# Shaping a nanobody against BenM

The starting design is a 124-residue nanobody with no convincingly modelled position on its target, the HTH-type transcriptional regulator BenM from Pseudomonadota (possibly a single domain of it).

Target sequence: MQSNFLELVKVFVEIVDAGSLTRAAENLRMHRPAVTRALQQLEHSNGVRLLQRTTRQIYLTPEGKDFYHRSKP

Starting nanobody: QVQLQESGGGLVQAGGSLRLSCAASEHPSSYTFLGWFRQAPGKEREFVAAILYGIRFTYYADSVKGRFTISRDNAKRTQYLQMSSLKPEDTAVYYCAALKLESSASRSSFIIYWGQGTQVTVSS

Co-folded model of the target and the binder:
């Protein structure tokens, strides 16, 4: 609830770093649906999609790539 | 280490407006986000708004969405929080923050640099 934004950004970065929502959930010790919700909440706040998912993999959209690079030093 | 200096706090009537400013001692490109948090007496510090450096991305707490607007002027190293339709529950000390996301290998953490805070009091 407090600092919700910071948690959303951490989840997004972990998804990218881990390469999978399931692995990110494990690394963050979160339930998988909560990871999905966090990503969706971040995306909906500005009407952008940060990730594209298929049944087998995830990859960054152009917006997601830019967000990710701005979120890292 | 960045130093942040808030200004613009004060007493305002409910329904009124107030603009907070935060000046940074370093160029904002050194930080991932600029933002605002607030802390009411007896409560934990809570997120208010953030703006990403470099692209037009903002995020607002649900309690202020539609009423507050965060912006920045990179040339002046300054960010602003325009507060409108203020309510007594907005009464708090408002802290400017600079957030630096650091990661190594596959881990990320935030380093948060805080200002000293500026009091906003909204009377009914």
């Amino acid at each position: 609830m407090q600092s919700n934004f910071l948690e959303l950004v951490k989840v997004f970065v972990e998804i990218v770093d881990a390469g999978s929502l399931t692995r990110a959930a494990e690394n963050l010790r979160m339930h998988r649906p909560a990871v999905t919700r966090a990503l969706q909440q971040l995306e909906h706040s500005n009407g952008v999609r940060l990730l594209q998912r298929t049944t087998r993999q995830i990859y960054l959209t152009p917006e997601g790539k830019d967000f990710y690079h701005r979120s890292k030093p | 280490q960045v130093q942040l200096q808030e200004s613009g706090g004060g007493l305002v009537q409910a329904g009124g407006s107030l603009r907070l400013s935060c000046a940074a001692s370093e160029h904002p490109s050194s930080y991932t986000f600029l933002g605002w948090f607030r802390q009411a007496p007896g409560k934990e510090r809570e997120f208010v708004a953030a703006i990403l450096y470099g692209i037009r991305f903002t995020y607002y707490a649900d309690s202020v969405k539609g009423r507050f607007t965060i912006s920045r002027d990179n040339a002046k190293r300054t960010q602003y929080l325009q507060m409108s339709s203020l309510k007594p529950e907005d009464t708090a000390v408002y802290y400017c923050a600079a957030l630096k996301l650091e990661s190594s290998a596959s881990r990320s953490s935030f380093i948060i640099y805080w200002g000293q805070g500026t009091q906003v009091t909204v009377s009914s």

Every structure and binding effect here is a computer prediction, presumably a reasonable guess, but never a measurement. Numbering runs sequentially along each chain, without an antibody scheme. Each step makes substitutions in the nanobody and is compared with the reference, the best design so far.

## 1. I55N and F57Y

Q: Both positions lie in CDR2, with no reliable contacts to go on. Do I55N and F57Y bring about stronger predicted binding?

A: No, predicted binding weakens, and the start remains the reference. Both side chains become more polar, but the variant also lacks a dependable placement, so contacts cannot explain the loss.

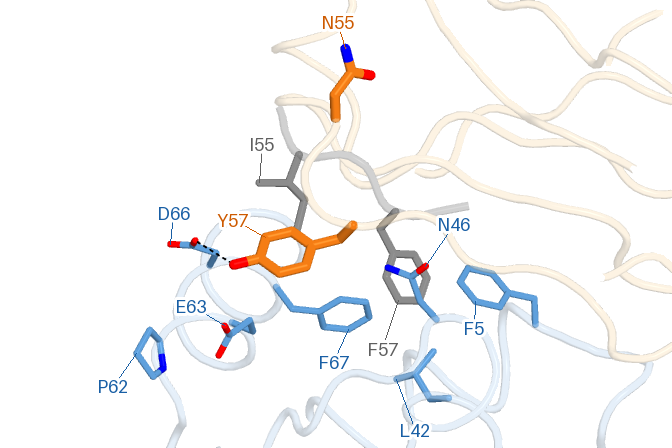
F57Y and I55N with target F5, L42, N46, D66 and F67, showing old side chains in gray, new ones in orange and target residues in blue. The close-ups each come from a single predicted structure, whose polar contacts are dashed; only those that persist from model to model count as bonds in the text.

## 2. S106E

Q: S106, in CDR3, has no established partner. Would S106E be considered affinity-maturing in the model?

A: No, predicted affinity stays flat, and the reference stands. With the added negative charge, the nanobody's placement remains uncertain.

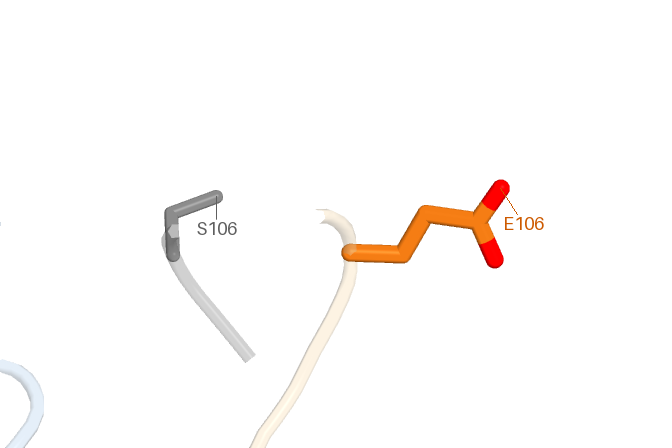
S106E, with the old binder laid onto the new pose and no target residue close enough to draw.

## 3. Y53R and S108W

Q: Neither Y53 in CDR2 nor S108 in CDR3 has trustworthy contacts. Would the Y53R and S108W variant be expected to bind less well than the reference?

A: No, it is predicted to bind better and becomes the reference. A defined interface appears. W108 rests against target K10, V13, K72 and P73 and hydrogen-bonds to target D17, while R53 sits near the like charge of target R70. Tryptophan's broad ring and NH donor make it a plausible anchor, though neither substitution is tested alone.

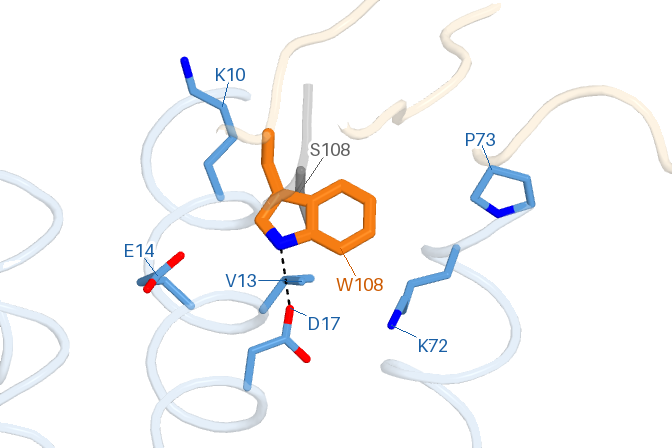
S108W among target K10, V13, E14, D17, K72 and P73.

## 4. F110L

Q: F110, in CDR3, lies against target L6, V9 and K10. Can the F110L variant out-bind the reference in the prediction?

A: No, it falls far short and is dropped. The model can no longer place the nanobody reliably. Leucine is hydrophobic too, so this patch of helix probably needs the size or flat face of the ring.

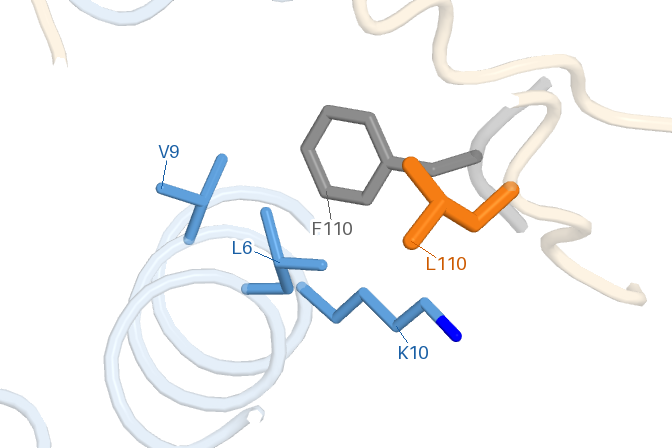
F110L beside target L6, V9 and K10.

## 5. Y59E and L101Y

Q: Y59, in CDR2, covers target F5, L8 and S45, while L101, in CDR3, meets target V13 and S71. Y59E with L101Y: keep or toss, binding-wise?

A: Toss; predicted binding worsens sharply, and the docking becomes uncertain. Glutamate brings charge to a largely nonpolar patch, and tyrosine may crowd the space leucine fills. Either could be responsible.

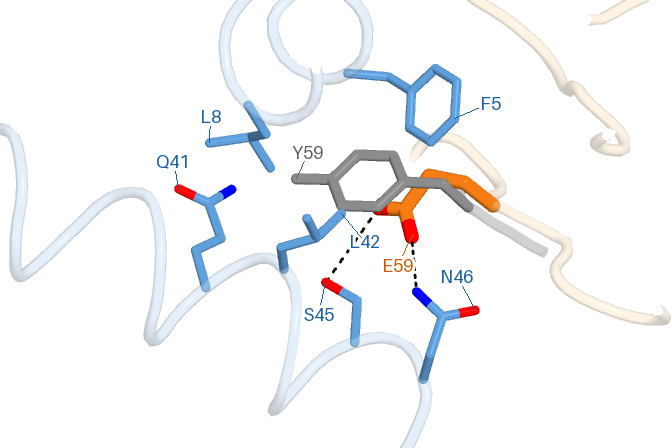
Y59E with target F5, L8, Q41, L42, S45 and N46.

## 6. I55E and F57T

Q: In CDR2, I55 leans on target D66 and R70, and F57 on target L42, N46 and F67. Do I55E and F57T undermine what the reference does well?

A: Yes, predicted binding suffers badly, and the pair is discarded. No dependable pose survives. Threonine may be too small to replace the ring, and glutamate may be repelled by target D66, but the effects cannot be separated.

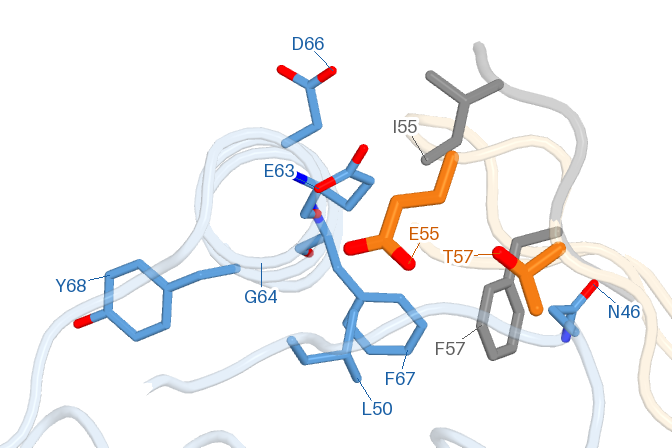
F57T and I55E laid onto the earlier design's pose, with target residues including N46, E63, D66 and F67.

## 7. S103R and S109E

Q: In CDR3, S103 has no lasting contact and S109 only grazes target K10. Do S103R and S109E bring about stronger predicted binding?

A: Yes, much stronger, and this becomes the reference. R103 forms a salt bridge with target E14, and E109 forms one with target K10. These opposite charges lie a helical turn apart, and the longer, complementary side chains probably reach them where serine cannot. The credit belongs to the pair.

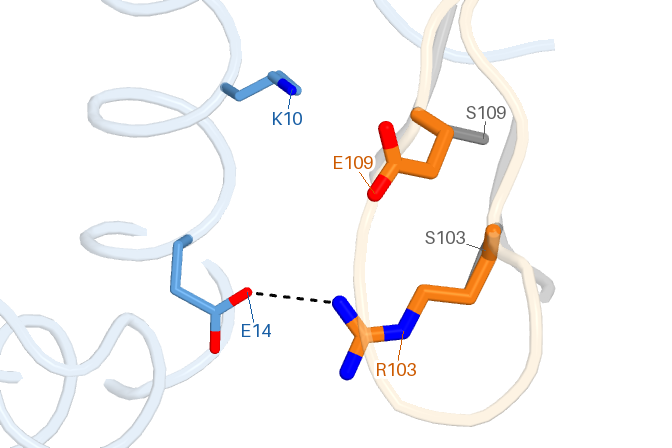
S109E and S103R with target K10 and E14.

## 8. T32S

Q: T32, in CDR1, touches target S71 and hydrogen-bonds to its backbone. Would T32S be considered affinity-maturing?

A: Yes, it matures predicted affinity and is carried forward. Serine keeps the same contacts. The change appears at binder R53, which now lies along target R70 and hydrogen-bonds to the backbone of target H69 and K72. Removing a methyl group may let the loops settle closer to this helix end, where exposed carbonyls would suit arginine.

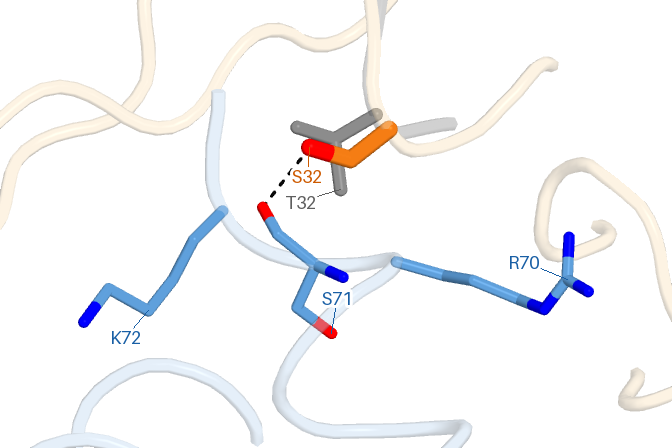
T32S beside target R70, S71 and K72.

## 9. P28D and A105S

Q: Neither P28 in CDR1 nor A105 in CDR3 holds a steady contact. Would the P28D and A105S variant be expected to bind less well?

A: No, about as well, so the reference stays. Neither new residue engages the target. Binder Y59 gains a hydrogen bond to target N4, while binder R53 loses its hold on target H69 and R70, shifts that may offset each other.

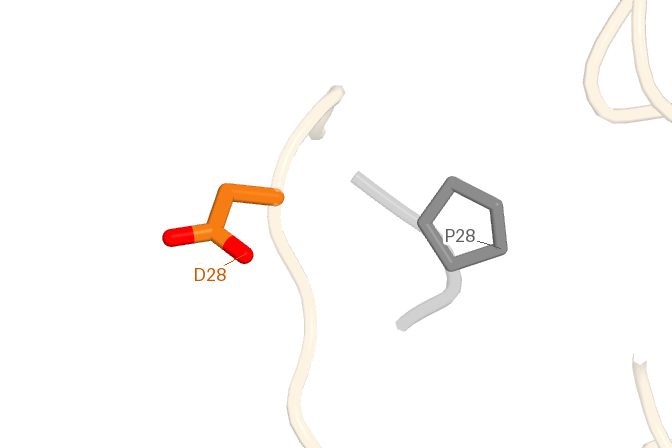
P28D, with the old binder laid onto the new pose and no target residue close enough to draw.

## 10. L52F and T58V

Q: In CDR2, L52 sits against target F67 and R70, and the backbone of T58 hydrogen-bonds to target N46. Can the L52F and T58V variant out-bind the reference in the model?

A: No, it falls short and is set aside. Both positions keep their partners, but binder R53 loses its bonds to the backbone of target H69 and K72 and faces the like charge of target R70. Binder I55 shifts from target R70 to D66. The bulkier ring may displace the loop, though valine could also alter its shape.

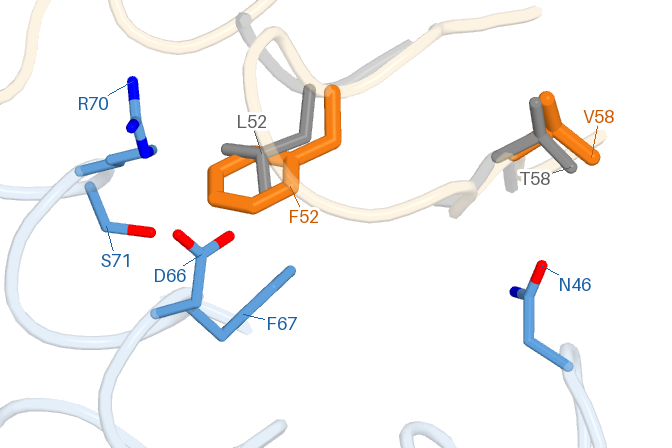
L52F and T58V with target N46, D66, F67, R70 and S71.

## 11. L52M and R107G

Q: L52 contacts target F67 and R70, while R107, in CDR3, has no consistent partner. L52M with R107G: keep or toss, binding-wise?

A: Either. Predicted binding is essentially unaffected, and the reference is retained. M52 keeps leucine's partners and adds target S71, although binder R53 sits near the positive charge of target R70. G107 remains unengaged. Flexible methionine probably fits the space leucine occupies.

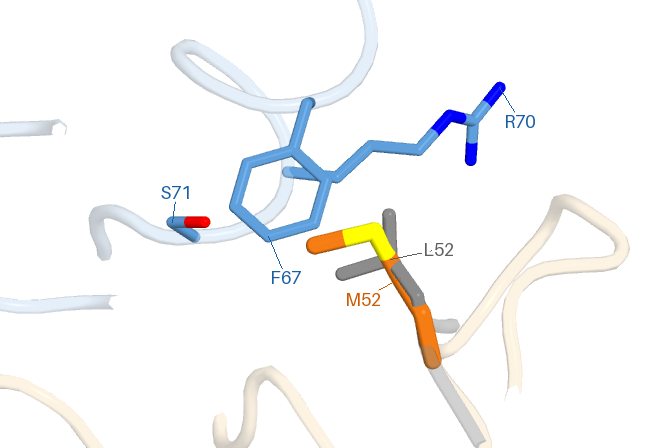
L52M against target F67, R70 and S71.

## 12. R56S

Q: R56, in CDR2, just brushes target N46. Does R56S undermine the reference's predicted binding?

A: No, it keeps pace, without replacing the reference. Serine makes the same glancing contact, suggesting that arginine's length and charge contribute little here.

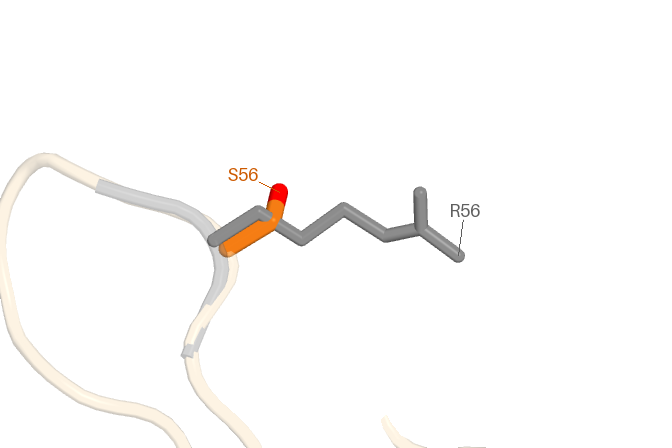
R56S, with no target residue close enough to draw.

## 13. S106D and W108P

Q: In CDR3, S106 has no stable contact, while W108 covers target K10, V13 and K72 and hydrogen-bonds to target D17. Do S106D and W108P bring about stronger predicted binding?

A: No, predicted binding weakens, and the reference holds. P108 retains only target K10, and D106 skims the similarly charged target E14. A new salt bridge from binder R103 to target D17 does not compensate. Losing tryptophan's surface and hydrogen bond is a likely cause, though aspartate may contribute.

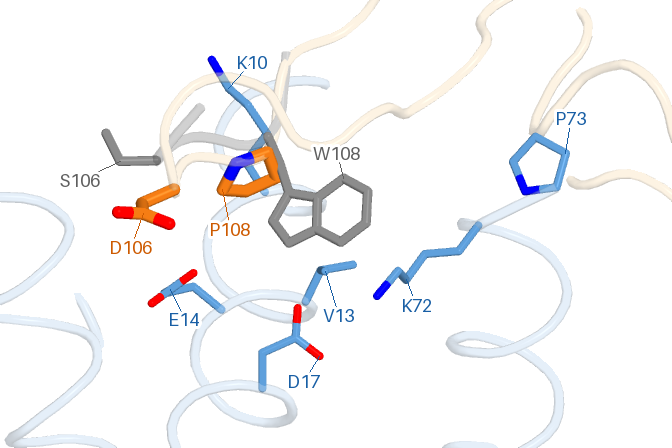
W108P and S106D with target K10, V13, E14, D17, K72 and P73.

## 14. R107P

Q: R107, in CDR3, makes no persistent contact with the target. Would R107P be considered affinity-maturing?

A: No, it severely erodes predicted affinity and is rejected. Proline finds no partner either, but its neighbors rearrange. Binder R103 swaps its salt bridge from target E14 to D17, and binder W108 leaves target K72 and hydrogen-bonds to target E14. Since glycine is tolerated here in step 11, the likely problem is proline's constrained backbone distorting the loop.

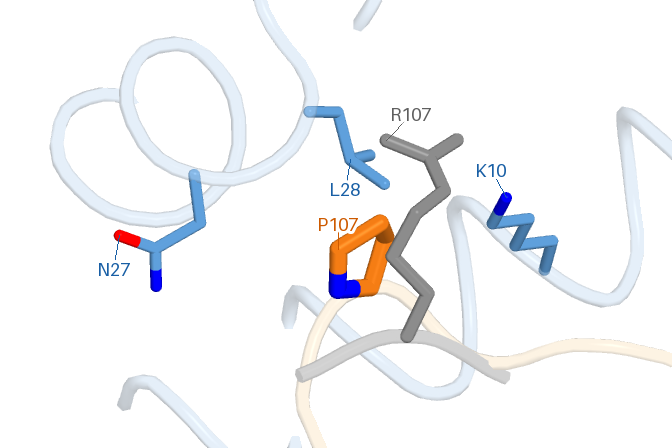
R107P with target K10, N27 and L28.

## 15. R53L and Y59I

Q: In CDR2, R53 lies along target R70 and hydrogen-bonds to the backbone of target H69, R70 and K72. Y59 covers target F5, L8 and S45 and hydrogen-bonds to target Q41. Would the R53L and Y59I variant be expected to bind less well?

A: Yes, less well, so the reference is unchanged. L53 scarcely reaches target R70, and I59 meets target F5 and L42. Neither side chain can hydrogen-bond, which probably explains the loss, though each one's share is unknown.

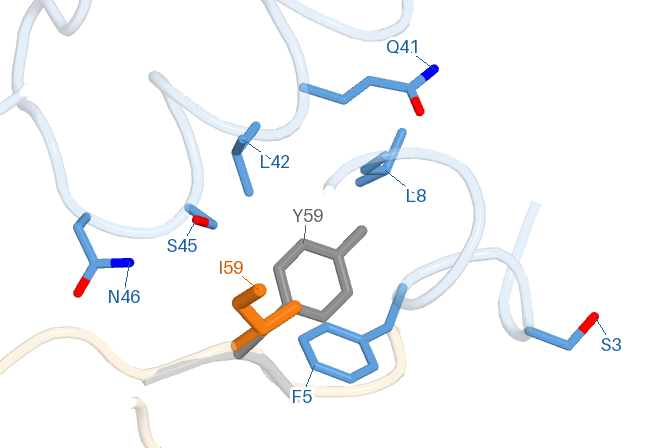
Y59I among target S3, F5, L8, Q41, L42, S45 and N46.

## 16. F110V

Q: F110, in CDR3, still rests on target L6, V9 and K10. Can the F110V variant out-bind the reference in the prediction?

A: No, it falls far short and is not kept. Valine touches target L6 and K10 but misses V9. Binder L99 picks up target L6, and binder I55 loses target R70. As with leucine, a smaller aliphatic side chain seems unable to replace the ring.

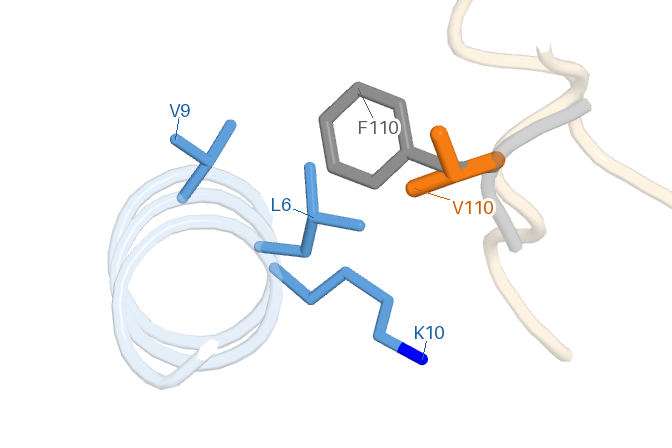
F110V beside target L6, V9 and K10.

## 17. I55G

Q: I55, in CDR2, leans against target R70. I55G: keep or toss, binding-wise?

A: Either. Predicted binding is about the same, and the reference stays. Glycine makes only faint contact with target R70, so isoleucine's packing appears dispensable. This hints that the losses in steps 1 and 6 come from changing F57, or from what replaces I55.

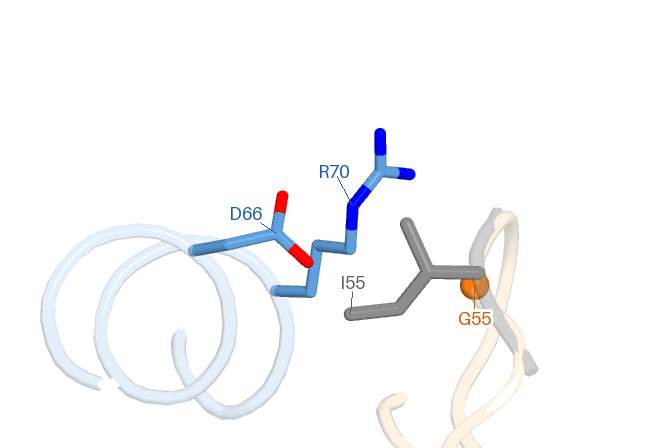
I55G near target D66 and R70.

## The resulting design

The best design overall comes from step 8 and carries T32S, Y53R, S103R, S108W and S109E. It is predicted to bind far better than the start, with a confidently modelled interface.

Final nanobody: QVQLQESGGGLVQAGGSLRLSCAASEHPSSYSFLGWFRQAPGKEREFVAAILRGIRFTYYADSVKGRFTISRDNAKRTQYLQMSSLKPEDTAVYYCAALKLERSASRWEFIIYWGQGTQVTVSS

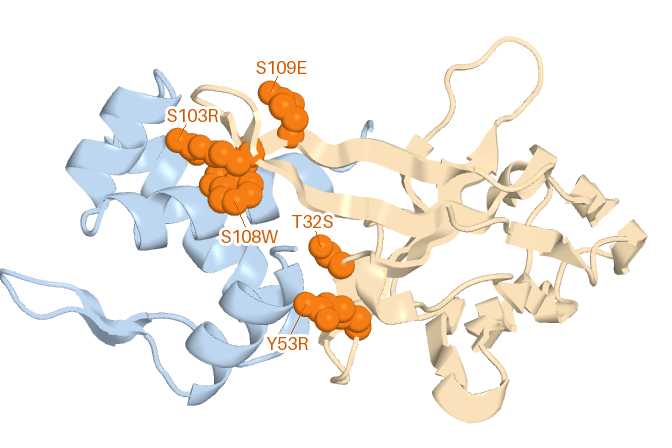
The whole final complex, with the target pale blue, the binder pale orange and side chains that differ from the start as orange spheres.

## What this target wants

The predictions favor aromatic cover for the target's nonpolar helical surfaces. The clearest case is binder F110 on target L6, V9 and K10. Binder W108 covers target V13 and bonds to target D17, F57 meets target L42 and F67, and Y59 covers target F5 and L8 while bonding to target Q41, though the evidence for these comes from paired substitutions. Binder F33 and framework F47, both untested, also press on target F5.

Around this core, the predictions favor complementary charges, with binder R103 facing target E14 and binder E109 facing target K10. Near target H69 to K72, they favor a small hydroxyl side chain at binder position 32 and an arginine at 53 that can reach the backbone. Leucine or methionine suits binder position 52, and leucine serves at 101.

Binder positions 28, 55, 56 and 105 tolerate at least some change. The predictions argue against shrinking F110 or putting proline at 107 and, less certainly, against removing the other interface rings, placing an acid at 59 or adding bulky rings at 52 or 101.